# Substitutions in a nanobody against a Fusarium glutathione transferase

The nanobody covered a largely hydrophobic surface of a Fusarium glutathione transferase, formed by several helices and an adjoining loop. All structures and outcomes were computed rather than measured, each effect coming from a comparison of predicted interfaces.

Target sequence: MATFEEAASIEASYLATKSFQYGSNIIIRPLLGVPSLDKETMEDIWNGLSNDLKAIDEILSTRKYLAGPDFTLADVWSMPWVFTLIDLKGGPDGLFSDLPHLKRWWDKVSVRPAWQEASKLMHEALEAVKENAGKSAQGD

Starting nanobody: EVQLQASGGGLVQAGGSLRLSCAASRSVSSFFALGWYRQAPGKQRELVASIIMFEGPNYPDSVKGRFAISRDNAENTVYLQMNSLKPEDTAVYYCNTIASYFRQFWGQGTQVTVSS

This is the structural model for those sequences.
Amino acid sequence: MATFEEAASIEASYLATKSFQYGSNIIIRPLLGVPSLDKETMEDIWNGLSNDLKAIDEILSTRKYLAGPDFTLADVWSMPWVFTLIDLKGGPDGLFSDLPHLKRWWDKVSVRPAWQEASKLMHEALEAVKENAGKSAQGD
Amino acid sequence: EVQLQASGGGLVQAGGSLRLSCAASRSVSSFFALGWYRQAPGKQRELVASIIMFEGPNYPDSVKGRFAISRDNAENTVYLQMNSLKPEDTAVYYCNTIASYFRQFWGQGTQVTVSS
């Protein structure tokens, strides 16, 4: 019999997949030199992702962590993507403005020492992407 | 930290086939993207095949229908199957991955020479 924990785990999995779809068109495709998807498709991807973020925010209104009372791999898998989305939206206020429970979750998990080390690598990579993303695809 | 080892280049007759291999030091199933590039003398490096996670393969028109990228998760290896080779395909071929945290890693090149 499926449980609410199983359903919430499925919702967290969709978040990671949609976050990748959104991020790949802004980061991965430019790095490779592959054309990004058109504007209408990107808006659809963002709208789906935005709805998933709202659903996760609602789940977190009654949960400490994404899969329940304990920090799990569900949190670990989501953190790099939330970090990426914060960066792409111009900072925490750009992402969390209507997502208070997701913000509370982020403030709790992002202070963990292992994440703080990983975030340095993420920051360096995102800055490198911003510097080179358009040049590879277009030759300058 | 990912190490890539490209191999399989060589001299081949026009119309022939070659398969390039790129062995990875870590599981290829976890990479965000996999790519093959080539660079001919005096030309800019160009993408000839890629796989982005959750998407199918991508190819430029110059090789579409002739080249195929694939991966073997059990062998941690990325392949480029090149068919119907032309002298214009002569170049050094490089493999590339984009891993978690968007880190890029490059293999050493392997020479492909297509004689007419």
């Amino acid at each position: 019999m499926a449980t609410f924990e199983e359903a919430a785990s499925i919702e967290a999995s969709y978040l990671a997949t949609k976050s990748f779809q959104y991020g790949s068109n802004i980061i991965i495709r430019p790095l490779l030199g592959v054309p990004s998807l058109d504007k209408e498709t990107m808006e659809d991807i963002w709208n789906g992702l935005s709805n998933d973020l709202k659903a996760i925010d609602e789940i977190l209104s009654t949960r400490k962590y994404l899969a329940g009372p304990d920090f799990t791999l569900a949190d670990v898998w989501s953190m790099p993507w939330v970090f990426t989305l914060i960066d792409l939206k111009g900072g925490p206020d750009g992402l969390f403005s209507d997502l208070p429970h997701l913000k509370r979750w982020w403030d709790k998990v992002s202070v963990r020492p292992a994440w703080q080390e990983a975030s340095k690598l993420m920051h360096e990579a995102l800055e490198a992407v911003k510097e080179n993303a358009g040049k590879s695809a277009q030759g300058d | 930290e990912v190490q890539l080892q490209a191999s399989g280049g060589g001299l081949v007759q026009a119309g022939g086939s070659l398969r390039l291999s790129c062995a990875a030091s870590r599981s290829v199933s976890s990479f965000f993207a996999l790519g093959w590039y080539r660079q001919a003398p005096g030309k800019q490096r160009e993408l000839v095949a890629s796989i982005i996670m959750f998407e199918g393969p991508n190819y430029p028109d110059s090789v579409k229908g002739r080249f195929a990228i694939s991966r073997d998760n059990a062998e941690n290896t990325v392949y480029l199957q090149m068919n119907s080779l032309k002298p214009e395909d002569t170049a050094v071929y490089y493999c590339n991955t984009i891993a978690s945290y968007f880190r890029q890693f490059w293999g050493q090149g392997t020479q492909v020479t297509v004689s007419s």

Numbering runs sequentially along each chain, without an antibody scheme. Every step made substitutions in the parent, the best nanobody up to that point.

## Glu55Asp/Asn96Val/Tyr101Arg

When Glu55Asp/Asn96Val/Tyr101Arg was modeled, the complex was destabilized, and the parent was kept. Asp55 preserved the salt bridge to target Arg29, but in CDR3, Arg101 lay against target Leu121 instead of Pro80 and Met122. Arginine probably replaced the ring's broad nonpolar face poorly, although its effect was not isolated.

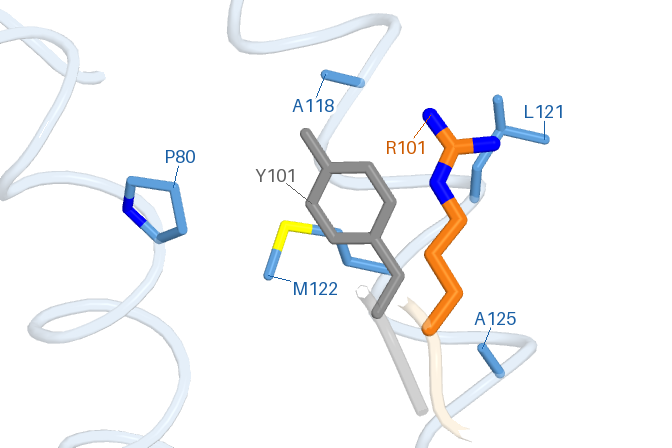
Tyr101Arg near target Pro80, Leu121 and Met122, with the old side chain gray, the new one orange and target residues blue. Dashes in these pictures mark polar contacts in a single prediction; a bond that most other predictions lack is treated as absent in the text.

## Phe32Leu/Ala33Glu/Phe102Glu

Under Phe32Leu/Ala33Glu/Phe102Glu, predicted binding was far worse, and the variant was discarded. It could not be placed reliably. Ala33 had rested on target Leu32, and Phe102 among target Ile27, Ile28, Thr84 and Leu126, mostly nonpolar sites likely to disfavor carboxylates.

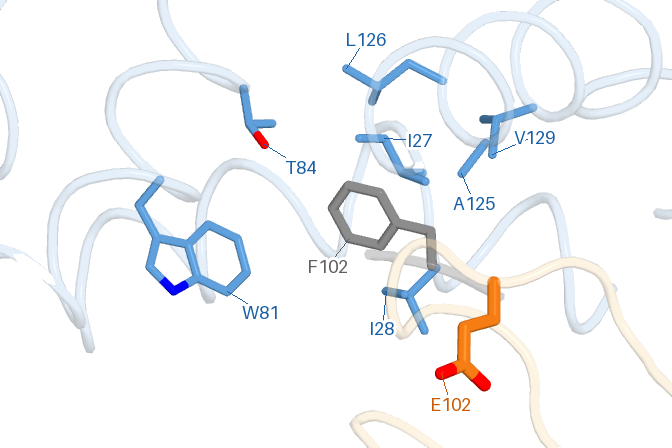
Phe102Glu, superposed on the parent's pose, near target Ile27, Ile28 and Leu126.

## Phe32Lys/Ala33Glu/Tyr101Lys

With Phe32Lys/Ala33Glu/Tyr101Lys applied, contact with the target was expected to weaken greatly, so the parent remained. No dependable binding mode emerged. Charges replaced three packing residues, including Phe32 against target Phe20, Ile28 and Trp81. Ala33Glu, shared with the previous step, was a plausible but unproven cause.

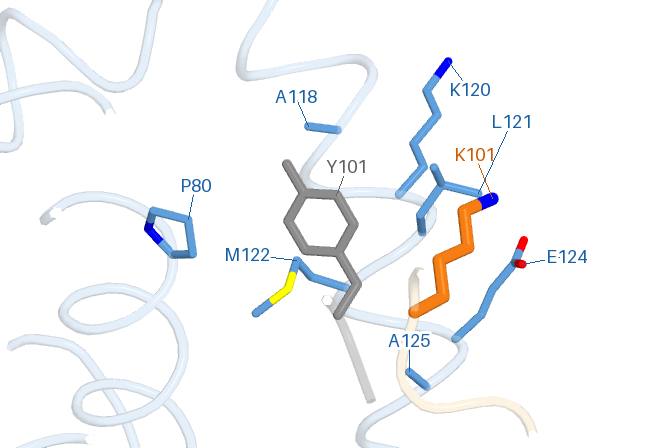
Tyr101Lys, superposed on the parent's pose, near target Pro80 and Met122.

## Ser50Lys/Ile52Thr/Asn96Gln

Owing to Ser50Lys/Ile52Thr/Asn96Gln, the modeled complex weakened sharply, and the set was dropped. Its geometry was uncertain. Ser50 and Asn96 had only grazed the target, whereas Ile52 in CDR2 had met target Phe20, Ile28, Arg29 and Leu32, a site the smaller, polar threonine may have underfilled.

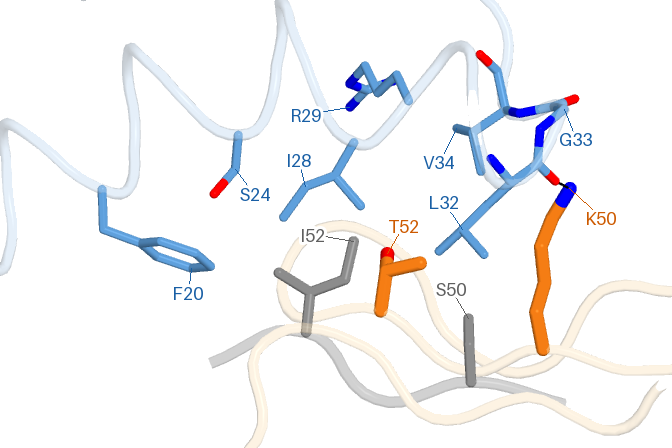
Ile52Thr and Ser50Lys near target Phe20, Ile28, Leu32 and Val34.

## Phe102Ile

The Phe102Ile variant was predicted to associate about as readily as the parent, which was retained. Isoleucine kept contact with target Ile27 and exchanged Ile28, Thr84 and Leu126 for Ala125, suggesting that this position did not require an aromatic ring.

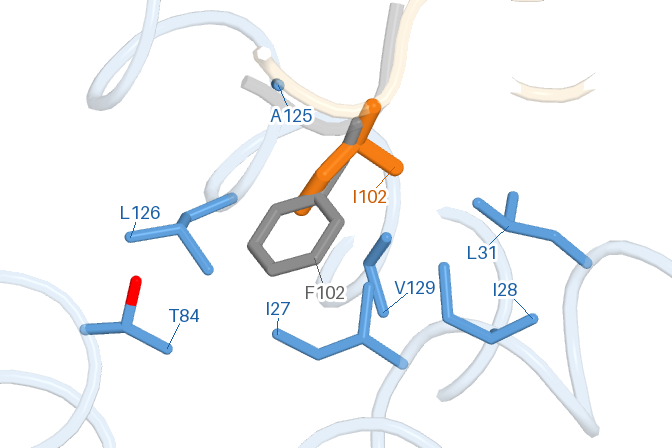
Phe102Ile near target Ile27, Ile28 and Ala125.

## Asn58Gly/Ile98Tyr/Tyr101Asn

Against Asn58Gly/Ile98Tyr/Tyr101Asn, the parent remained the better predicted binder. Tyr98 traded target Leu32 for Val129, while the short, polar Asn101 lost target Pro80 and Met122. The neighboring Phe102 also left target Ile27, Ile28 and Thr84, suggesting a wider disturbance of CDR3.

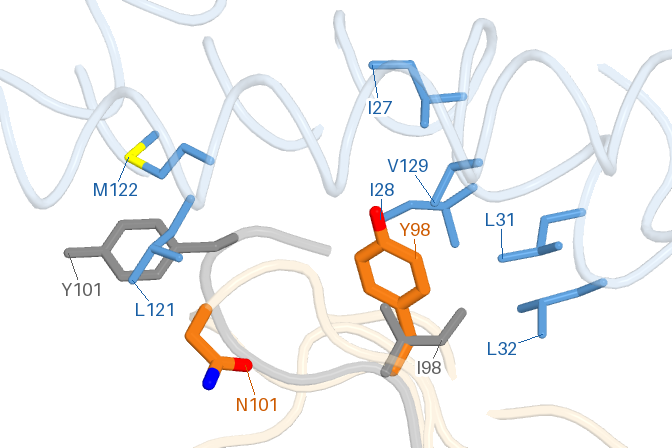
Ile98Tyr and Tyr101Asn near target Leu31, Leu32, Met122 and Val129.

## Phe32Met/Phe54Leu/Phe102Leu

When Phe32Met/Phe54Leu/Phe102Leu was modeled, the complex was stabilized, and this variant became the parent. Met32 preserved its predecessor's contacts, and Leu54 exchanged target Thr17 for Phe4. Leu102 kept target Ile27 and Ile28 while trading Thr84 and Leu126 for Leu31, Met122 and Ala125. Aliphatic chains may have fitted better than rigid rings, though no single substitution could be credited.

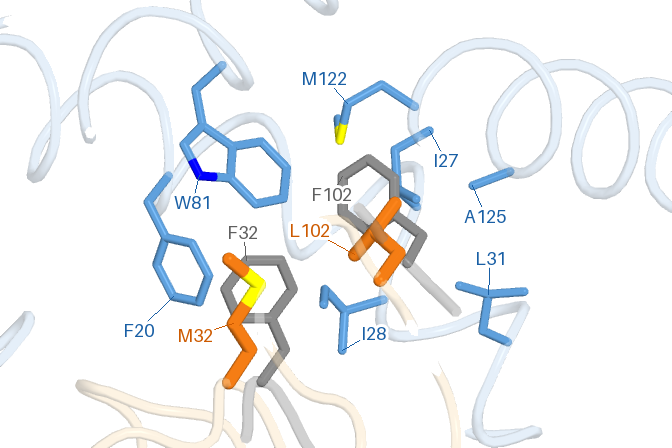
Phe102Leu and Phe32Met near target Phe20, Ile28, Trp81 and Met122.

## Ser50Asp/Tyr101Thr/Leu102Ile

Under Ser50Asp/Tyr101Thr/Leu102Ile, computed binding was worse, and the parent stood. Asp50 stayed peripheral. Thr101 merely brushed the helix carrying target Leu121 and Met122, where tyrosine had packed, and Ile102 lost target Ile28 and Leu31. Both β-branched residues apparently had too little reach here.

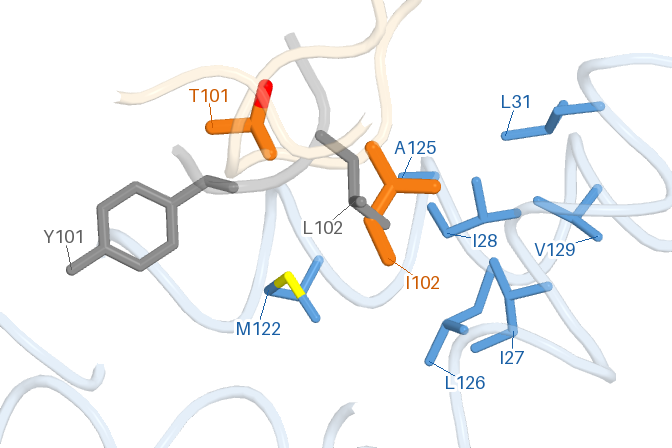
Leu102Ile and Tyr101Thr near target Ile28, Leu31 and Met122.

## Leu54Val/Asn96Gly/Leu102Tyr

With Leu54Val/Asn96Gly/Leu102Tyr applied, the interaction was expected to weaken, and the set was rejected. Tyr102 gained a hydrogen bond to target Thr84 but left Leu31, while the shorter Val54 lost target Phe4. These losses, or added flexibility from Gly96, may have outweighed the new bond.

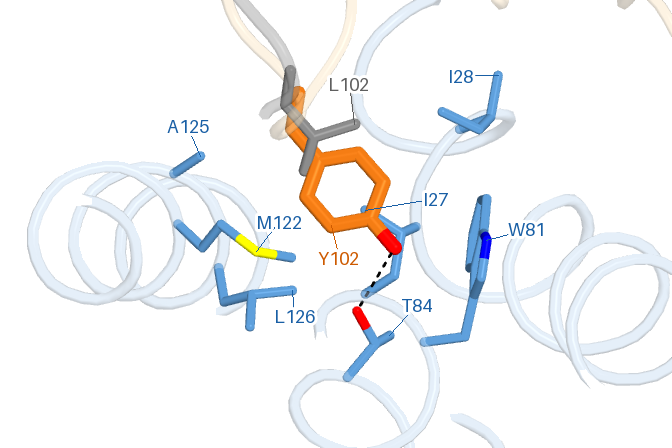
Leu102Tyr near target Ile27, Thr84 and Leu126.

## Glu55Lys

Owing to Glu55Lys, the predicted complex strengthened, and the substitution was carried forward. Glutamate had formed a salt bridge with target Arg29 and a hydrogen bond with Ser24. Lysine instead hydrogen-bonded to target Asn25 and the backbone of Gln21. A long donor side chain apparently suited this polar patch better, even at the cost of an ion pair.

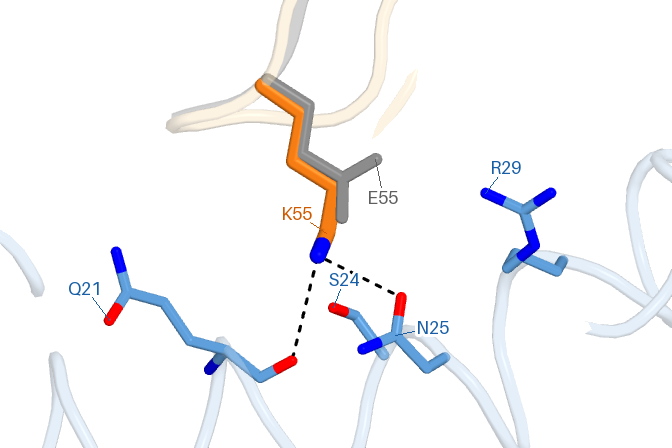
Glu55Lys near target Gln21, Ser24, Asn25 and Arg29.

## Asn96Tyr

When Asn96Tyr was modeled, the complex was strongly destabilized, and asparagine was kept. Tyrosine pressed against target Leu32, previously only grazed, but binder Leu102 lost target Leu31 and Trp81. Bulk at the base of CDR3 may have displaced more valuable packing farther along the loop.

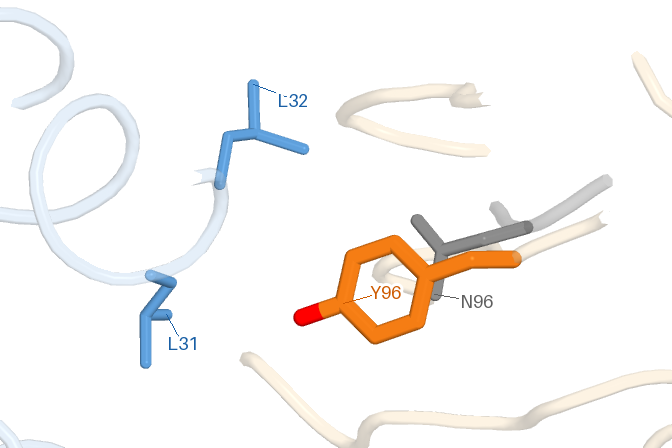
Asn96Tyr near target Leu31 and Leu32.

## Met32Arg

Under Met32Arg, predicted binding was far worse, leaving the parent in place. Arginine abandoned target Phe20, Ile28 and Trp81 for a salt bridge with Glu11 and contact with Tyr14. The nanobody shifted, and its Ile52 lost target Phe20, suggesting that the long cation found a partner at the expense of central packing.

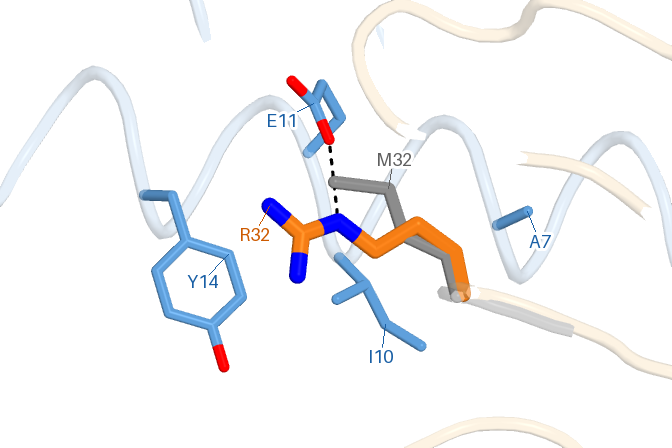
Met32Arg near target Glu11 and Tyr14, with the parent superposed on the new pose.

## Met53Arg

The Met53Arg variant was predicted to associate about as readily as the parent and was not adopted. Arginine retained target Phe20, presumably through its aliphatic stem, and added contact with Ile10 and a salt bridge to Glu11. The contacts did not explain why these additions brought no gain.

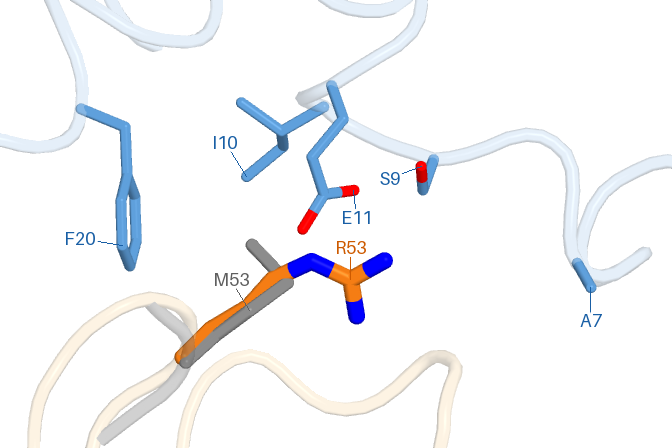
Met53Arg near target Ile10, Glu11 and Phe20.

## Met32Asp/Asn58Tyr/Ser100Pro

With Met32Asp/Asn58Tyr/Ser100Pro, the parent was outperformed as a predicted binder and replaced. Asp32 kept only target Phe20, but Tyr58 covered target Val34 and Pro35, a loop that asparagine had scarcely reached. Pro100, like serine, made no lasting contact, though it may have stiffened CDR3. Binder Ser29, Ile52 and Met53 gained target Thr3, Arg29 and Glu5, respectively. The three contributions could not be separated.

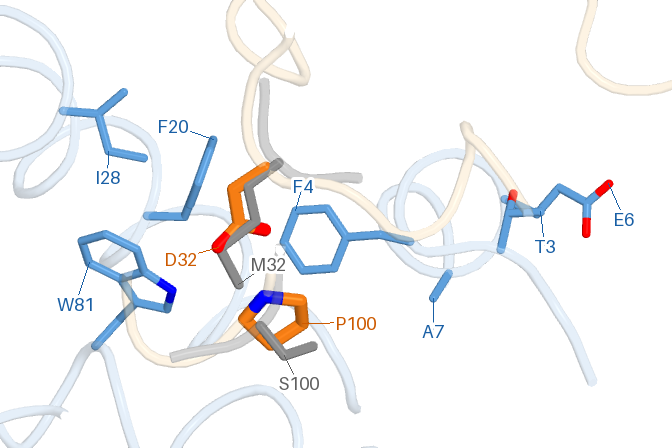
Met32Asp and Ser100Pro with target Thr3, Phe20, Ile28 and Trp81.

## Ser29Val/Ala33Ser/Lys55Ser

With Ser29Val/Ala33Ser/Lys55Ser applied, contact was expected to weaken greatly, and the parent was retained. Val29 lost target Thr3, and Ser33 loosened from target Leu32. Ser55, probably too short, lost lysine's hydrogen bonds to target Gln21, Ser24 and Asn25. A salt bridge between binder Arg71 and target Glu5 also disappeared.

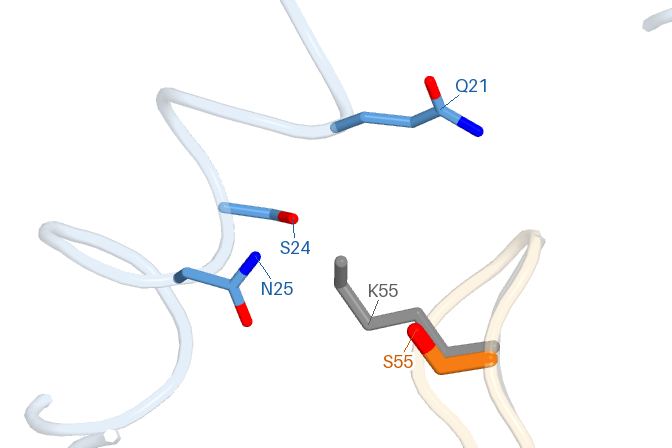
Lys55Ser near target Gln21, Ser24 and Asn25.

## The resulting design and the target's preferences

The best design carried Phe32Asp/Phe54Leu/Glu55Lys/Asn58Tyr/Ser100Pro/Phe102Leu. It was predicted to bind far better than the starting nanobody, through a confidently modeled interface.

Final sequence: EVQLQASGGGLVQAGGSLRLSCAASRSVSSFDALGWYRQAPGKQRELVASIIMLKGPYYPDSVKGRFAISRDNAENTVYLQMNSLKPEDTAVYYCNTIAPYLRQFWGQGTQVTVSS

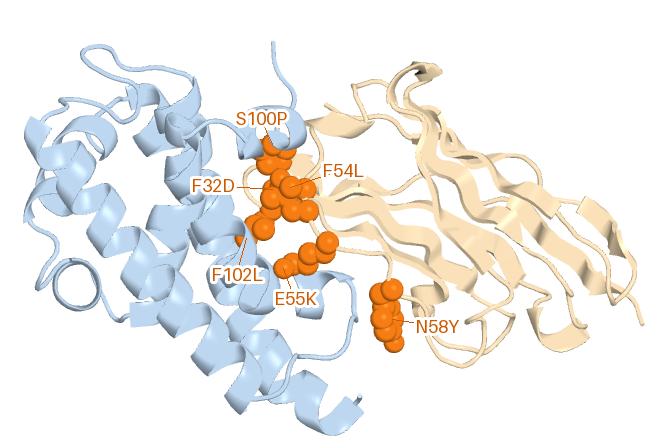
The final complex, with the target pale blue, the binder pale orange and side chains differing from the start as orange spheres.

The predictions favored a hydrophobic center, with binder Ala33, Ile52 and Ile98 around target Leu32, whose backbone hydrogen-bonded to framework Tyr37. In CDR3 they favored an aromatic Tyr101 against target Pro80 and Met122, and an aliphatic Leu102 spanning target Ile27 to Leu31 and the helix carrying Ala125. In CDR2, the best design placed Leu54 against target Phe4 and Phe20, and Tyr58 over target Val34 and Pro35. The long hydrogen-bond donor Lys55 was the only gain traced to a single substitution.

The predictions disfavored a bulky ring at binder position 96 and arginine at 32, although aspartate there was tolerated in combination. Sets that replaced Tyr101, made positions 33 or 52 polar, or charged position 102 also fared poorly. New salt bridges to target Glu11 brought no predicted benefit, and added contacts did not compensate when they came with disrupted packing across the center.